Student: An arginine on one strand of the target meets both contacting helices of this 69-residue minibinder. The target is an RNA-binding S4 domain-containing protein from Hyphomicrobiales.

Target sequence: MDRQRLDKWLWHARIVKTRVDAAALVAKGRVRINGMRQTSPGHAVKADDVLTIALDSRVRVLKVTGFVDRRGDAAAGRAIYADLQTPPE

Starting binder: SEHERAISKLFALLEDILGDPKMPQSFKRDALSMIELLMFNPEEVSVSDLKSYTQKFKDTHEFYKRLNQ

Predicted structure:
């Protein structure tokens, strides 16, 4: 697997709670891929893409490192991206 | 639009800075602060300001890249 729908990836990575919330977030213009605003929830995300995501009052800046074929646990979600905004502690 | 193109150009640069492990943390924090401004208050930044910020971040990025050679 070398690419996945943006809404599905956000949901698999546990950035949002539901697939519907993921699609809505994208459609509202809250996600940029490699600096460019993306409003299509079905847009393909690939490895090394950098996503900037505006959640309620915080921003996530994530580098895509992988894909899964189902939504797993929190560890599975964290395994498919690198968080660029916050050093791990 | 010219505003959106200027924002996207600055975003790409800021994301490159954040993803570079050789950049100082203070510089990465500046990049993140700009990202937050642009995500939540993009209309507060004119096209002229966006171009000025882009040049400043570019120059600083190049400065650190030369130091890290």
């Amino acid at each position: 697997m070398d690419r996945q729908r943006l809404d599905k990836w956000l949901w698999h990575a546990r950035i949002v709670k539901t697939r519907v919330d993921a699609a809505a977030l994208v459609a509202k213009g809250r996600v940029r891929i490699n600096g460019m605003r993306q409003t299509s929830p079905g847009h393909a995300v690939k490895a090394d893409d950098v996503l900037t995501i505006a959640l309620d009052s915080r921003v996530r800046v994530l580098k895509v490192t992988g894909f899964v074929d189902r939504r797993g646990d929190a560890a599975a979600g964290r395994a498919i991206y690198a968080d660029l905004q916050t050093p791990p502690e | 639009s010219e505003h959106e193109r200027a924002i996207s150009k600055l975003f790409a640069l800021l994301e490159d800075i954040l993803g570079d492990p050789k950049m100082p943390q203070s510089f990465k924090r500046d990049a993140l602060s700009m990202i937050e401004l642009l995500m939540f208050n993009p209309e507060e930044v004119s096209v002229s300001d966006l171009k000025s910020y882009t040049q400043k971040f570019k120059d600083t990025h190049e400065f650190y890249k030369r130091l890290n050679q």

Tutor: That is Arg32. Binder helix 1 lies along it and the following loop, while helix 2 covers target Ala54, Val59 and Val61. All structures and outcomes here are computed, not measured. Each trial makes one substitution in the template, the best binder so far.

Student: Binder Pro42, in helix 2, has no steady target contact. Would binding suffer from changing proline 42 to glycine?

Tutor: No, predicted binding improves, and Gly42 enters the template. It makes no steady contact either, but binder Glu43 gains a salt bridge to target Arg37, while binder Phe11 leaves target Thr52. Removing a rigid proline may let the backbone settle better.

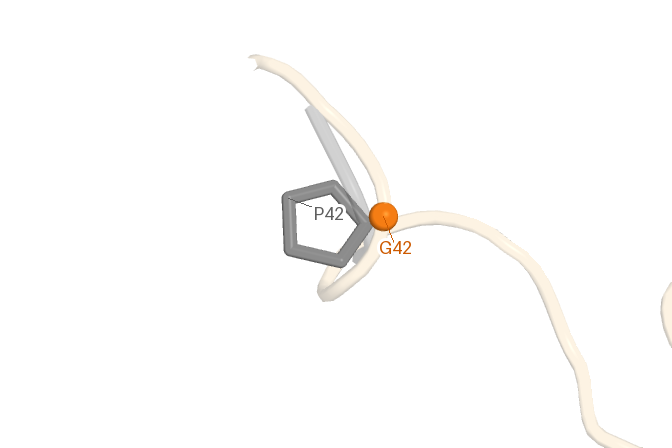
Proline 42 to glycine, old side chain gray and new orange; target residues, otherwise blue, are too distant to draw. These views use one predicted model apiece and draw its polar contacts as dashes; a bond that most other predictions lack is treated as absent in the text.

Student: Gln25, in helix 2, rests against target Pro87. Is glutamine 25 to arginine worth keeping?

Tutor: Not especially; modelled binding barely changes. Arginine meets the same proline, apparently finding no partner for its charge.

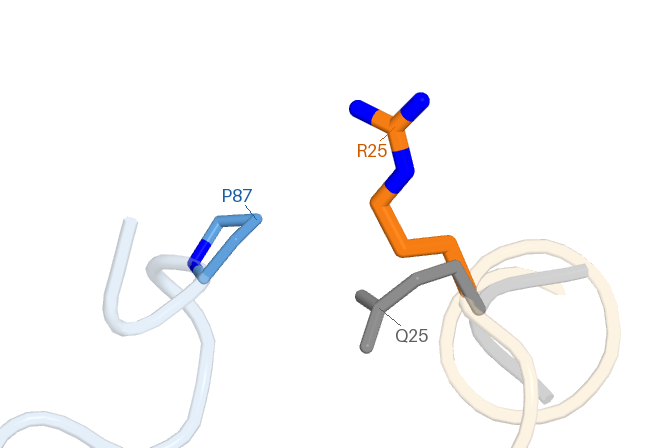
Glutamine 25 to arginine, beside target Pro87.

Student: Suppose we change leucine 32 to valine, where helix 2 meets target Gln85. Is the binder poorer?

Tutor: Yes, it is predicted to be poorer. Valine only grazes Gln85, probably because it is too short.

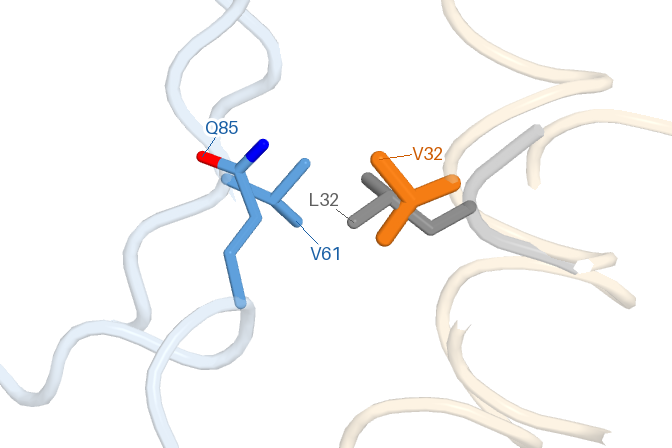
Leucine 32 to valine, with target Val61 and Gln85.

Student: Phe40, in helix 2, touches target Val59. Is binding worse after phenylalanine 40 to tryptophan?

Tutor: No, it is computed to be about the same. The larger ring also reaches target Ala54, without evident benefit.

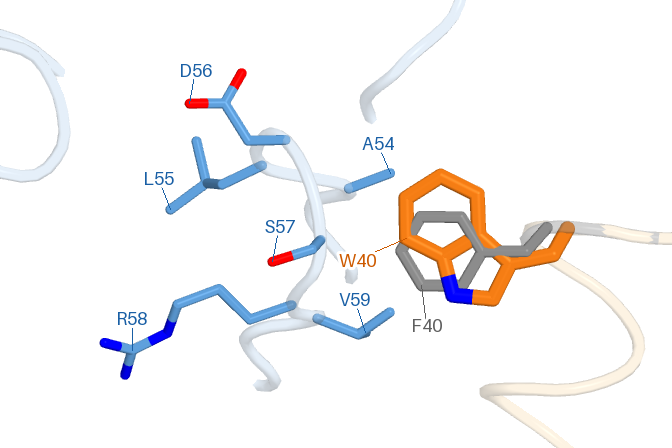
Phenylalanine 40 to tryptophan, with target Ala54 through Val59.

Student: Ala12, in helix 1, brushes target Asn34 and Gly35. What is the impact of alanine 12 to serine?

Tutor: Negligible, the prediction says. Serine brushes the same pair, and its hydroxyl seems to add nothing.

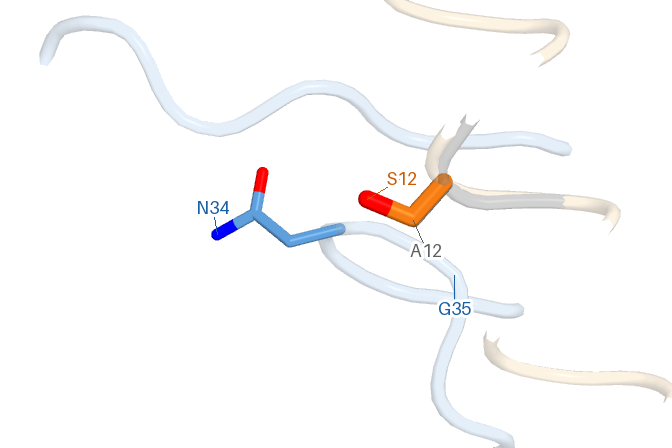
Alanine 12 to serine, near target Asn34 and Gly35.

Student: Ser8, in helix 1, hydrogen-bonds to target Arg32 and the Gly35 backbone, and touches Met36. What should I expect from serine 8 to aspartate?

Tutor: Expect weaker binding. Aspartate keeps Met36 and forms a salt bridge with Arg32, but loses the backbone bond, perhaps because it cannot donate a hydrogen as serine can. Binder Glu4 and Glu43 also lose their bridges to target Arg32 and Arg37, respectively.

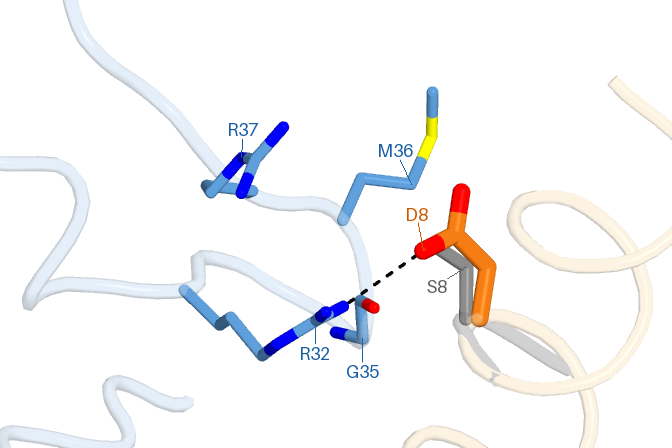
Serine 8 to aspartate, with target Arg32, Gly35, Met36 and Arg37.

Student: Leu18, in helix 1, sits against target Val61. Would binding suffer from leucine 18 to glycine?

Tutor: Yes, predicted binding suffers greatly. Glycine loses Val61 and only skims target Leu84. Despite some new contacts elsewhere, it probably leaves a hydrophobic gap and loosens the helix.

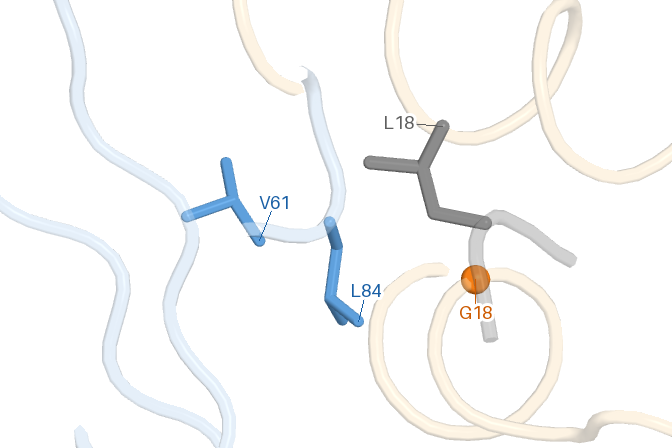
Leucine 18 to glycine, with target Val61 and Leu84.

Student: Glu43, in helix 2, pairs with target Arg37. Is glutamate 43 to tryptophan worth adopting?

Tutor: Not especially; computed binding hardly moves. Tryptophan has no lasting contact, so that bridge looks dispensable and is unlikely to explain the benefit of Gly42.

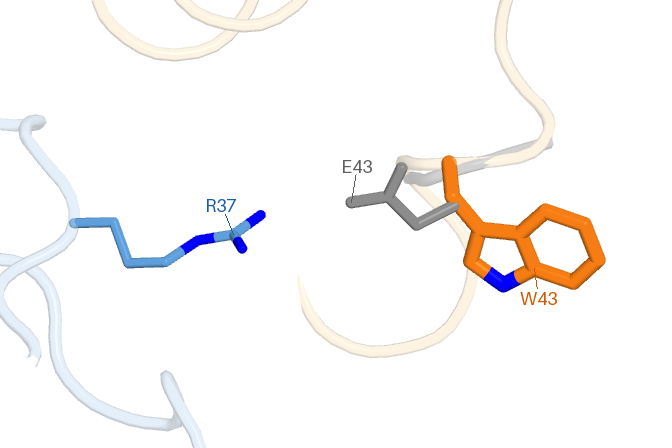
Glutamate 43 to tryptophan, beside target Arg37.

Student: His3, in helix 1, makes no lasting target contact. Does histidine 3 to lysine give a poorer binder?

Tutor: Yes, in the prediction. Lysine makes none either. Binder Phe11 regains target Thr52, while binder Ser8 loses target Met36 and the Glu43 bridge opens. These shifts don't clearly explain the decline.

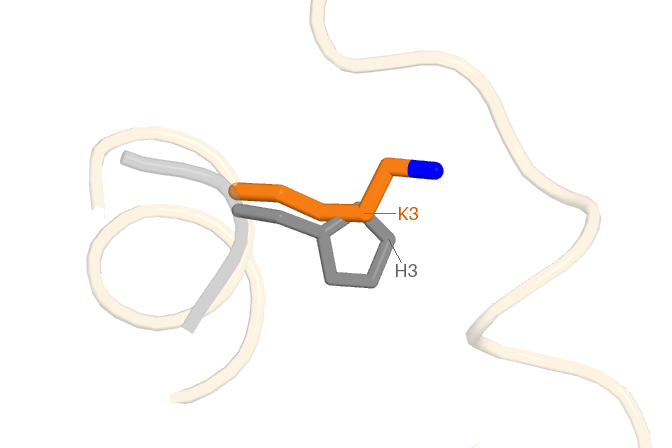
Histidine 3 to lysine, with no target residue near enough to draw.

Student: Met39, in helix 2, lies across target Thr52, Ala54 and Val59. Is methionine 39 to glutamate worse than the template?

Tutor: Yes, modelled binding is worse. Glutamate keeps Ala54 and Val59 but loses Thr52, and the binder's Glu43 bridge goes too. A charge probably suits this largely nonpolar patch poorly.

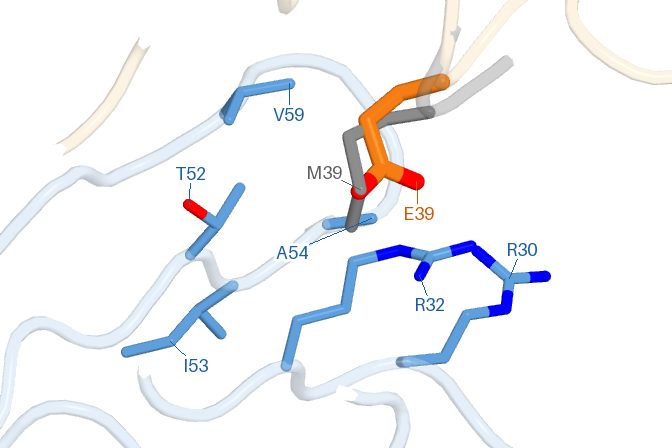
Methionine 39 to glutamate, with target residues including Thr52, Ala54 and Val59.

Student: Ile35, in helix 2, contacts target Val61. How would you describe the impact of isoleucine 35 to leucine?

Tutor: Negative, as predicted here. Leucine touches target Thr52 and Val59 as well as Val61, so lost contacts aren't the explanation. Isoleucine's shape may simply fit better.

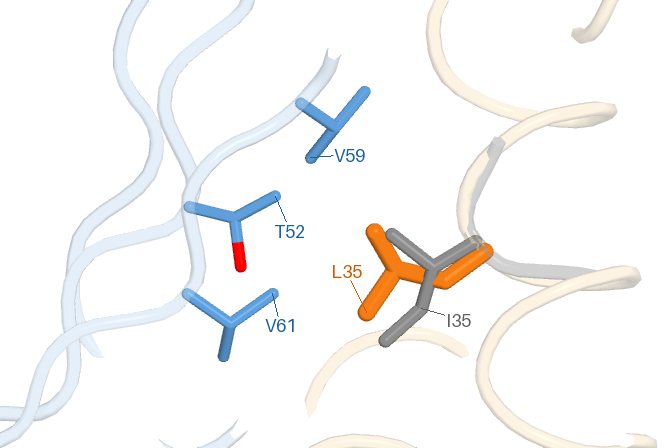
Isoleucine 35 to leucine, with target Thr52, Val59 and Val61.

Student: Phe11, in helix 1, leans on target Arg32 and Gly35. What would you expect from phenylalanine 11 to valine?

Tutor: Expect much stronger binding; Val11 joins Gly42 in the template. Valine keeps both contacts, and binder Met39 now reaches target Arg32. The smaller side chain plausibly relieves crowding around that arginine.

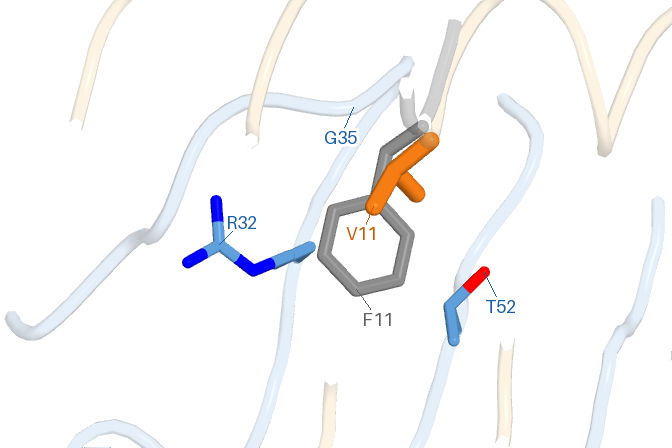
Phenylalanine 11 to valine, with target Arg32, Gly35 and Thr52.

Student: Glu36, in helix 2, touches target Val59. Would glutamate 36 to isoleucine hurt binding?

Tutor: No, predicted binding holds steady. Isoleucine keeps that contact, with no apparent reward for being nonpolar.

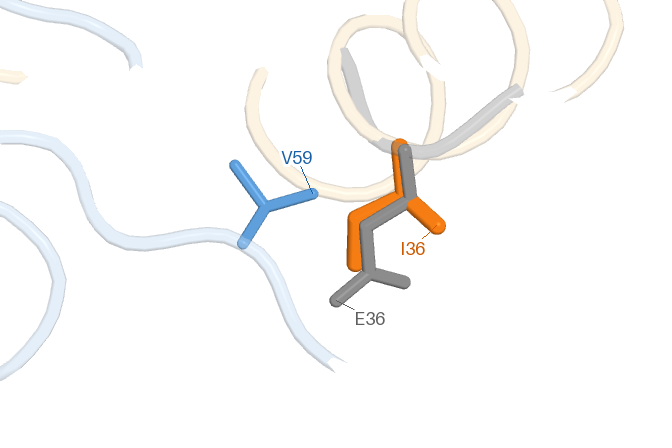
Glutamate 36 to isoleucine, beside target Val59.

Student: Against that same valine, is glutamate 36 to arginine worth keeping?

Tutor: Not especially; modelled binding barely changes. The contact persists, and binder Gln25 picks up target Pro87. Charge seems unimportant at position 36.

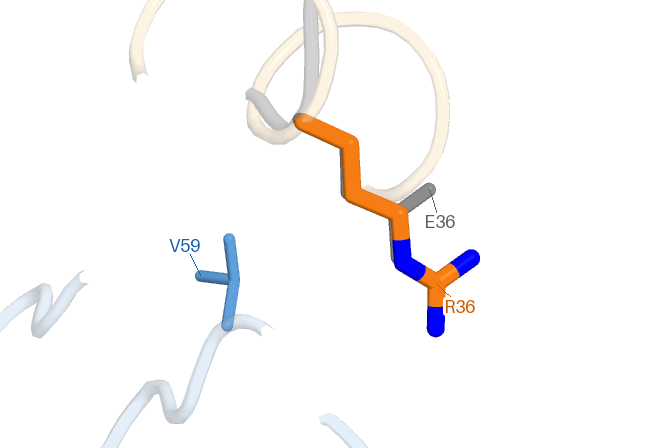
Glutamate 36 to arginine, beside target Val59.

Student: Back where helix 1 meets target Val61, suppose we change leucine 18 to valine. Is the binder poorer?

Tutor: No, it is predicted to be about as good. Valine trades Val61 for target Leu84, and binder Ile35 also leaves Val61. Unlike glycine, valine presumably retains enough nonpolar bulk.

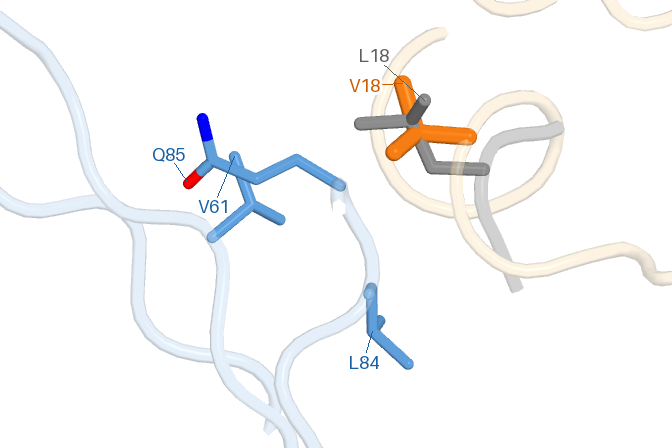
Leucine 18 to valine, with target Val61, Leu84 and Gln85.

Student: Next door, binder Gly19 just skims target Leu84. Is binding worse after glycine 19 to leucine?

Tutor: No, computed binding is about the same. Leucine settles against target Val50 and Leu84, but this extra packing seems to matter little.

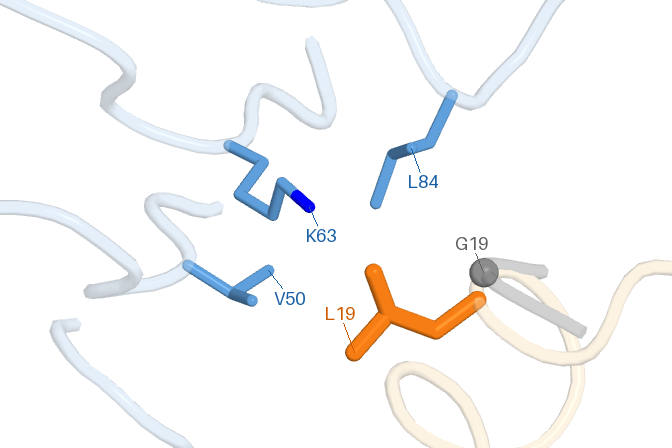
Glycine 19 to leucine, with target Val50, Lys63 and Leu84.

Student: Glu4, in helix 1, forms salt bridges with target Arg32 and Arg37. What is the impact of glutamate 4 to tryptophan?

Tutor: The predicted impact is negative. Tryptophan rests on target Met36 instead, which probably cannot make up for the lost charge pairing.

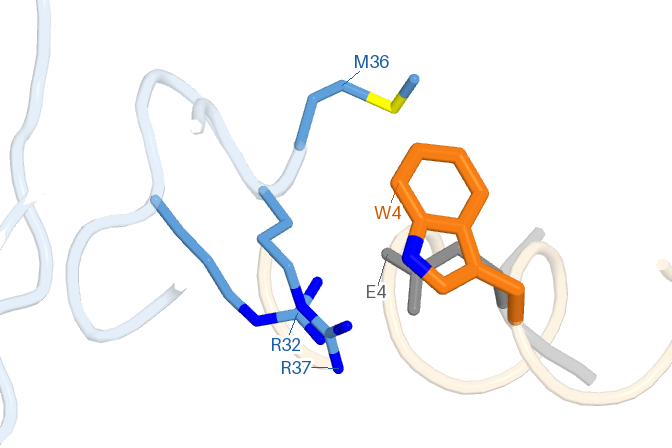
Glutamate 4 to tryptophan, with target Arg32, Met36 and Arg37.

Student: Binder Val11 touches target Arg32 and Gly35. What should I expect from valine 11 to asparagine?

Tutor: Expect far weaker binding. Both contacts remain, but binder Glu4 loses target Arg37, binder Ser8 loses its bond to Arg32, and binder Glu15 leaves target Asn34. Being smaller than phenylalanine is apparently insufficient; a polar amide may disturb the surrounding network.

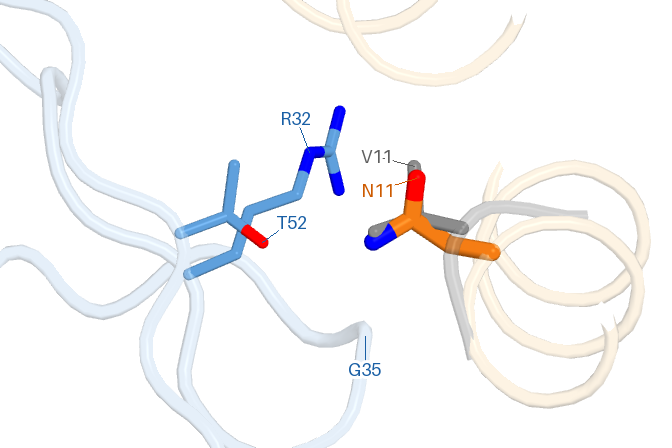
Valine 11 to asparagine, with target Arg32, Gly35 and Thr52.

Student: Ile7, in helix 1, grazes target Arg32. Would binding suffer from isoleucine 7 to threonine?

Tutor: No, it is predicted to hold steady. Threonine's contact is equally faint, which may explain the tolerance.

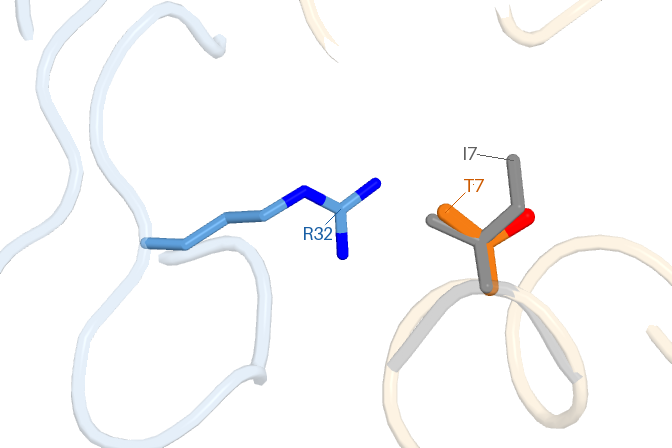
Isoleucine 7 to threonine, near target Arg32.

Student: Which design is best overall?

Tutor: The one combining proline 42 to glycine with phenylalanine 11 to valine. Its interface is confidently modelled, and it is predicted to bind far better than the start.

Final binder: SEHERAISKLVALLEDILGDPKMPQSFKRDALSMIELLMFNGEEVSVSDLKSYTQKFKDTHEFYKRLNQ

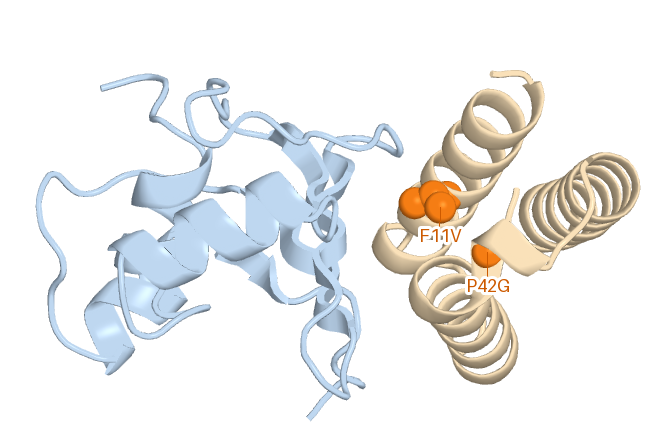
The final complex, target pale blue and binder pale orange, with substituted positions 11 and 42 as orange spheres.

Student: So what does this target want from a binder?

Tutor: On helix 1, the predictions favor a compact, nonpolar Val11 against target Arg32 and Gly35, surrounded by polar partners: acidic Glu4 for target Arg32 and Arg37, and Ser8 for hydrogen bonding. Binder Glu15 bonds to target Thr52 and the Gly35 backbone, though no trial tests it. Position 18 needs nonpolar bulk, from leucine or valine.

On helix 2, they favor Leu32 against target Gln85, Ile35 and Met39 over the target's nonpolar strand surface, and glycine over proline at 42. Binder positions 7, 12, 19, 25, 36, 40 and 43 tolerate the substitutions tried.

Above all, they disfavor a bulky ring or polar amide at binder position 11 and glycine at 18. They also argue against tryptophan at 4, acids at 8 or 39, lysine at 3, and even the conservative valine at 32 or leucine at 35.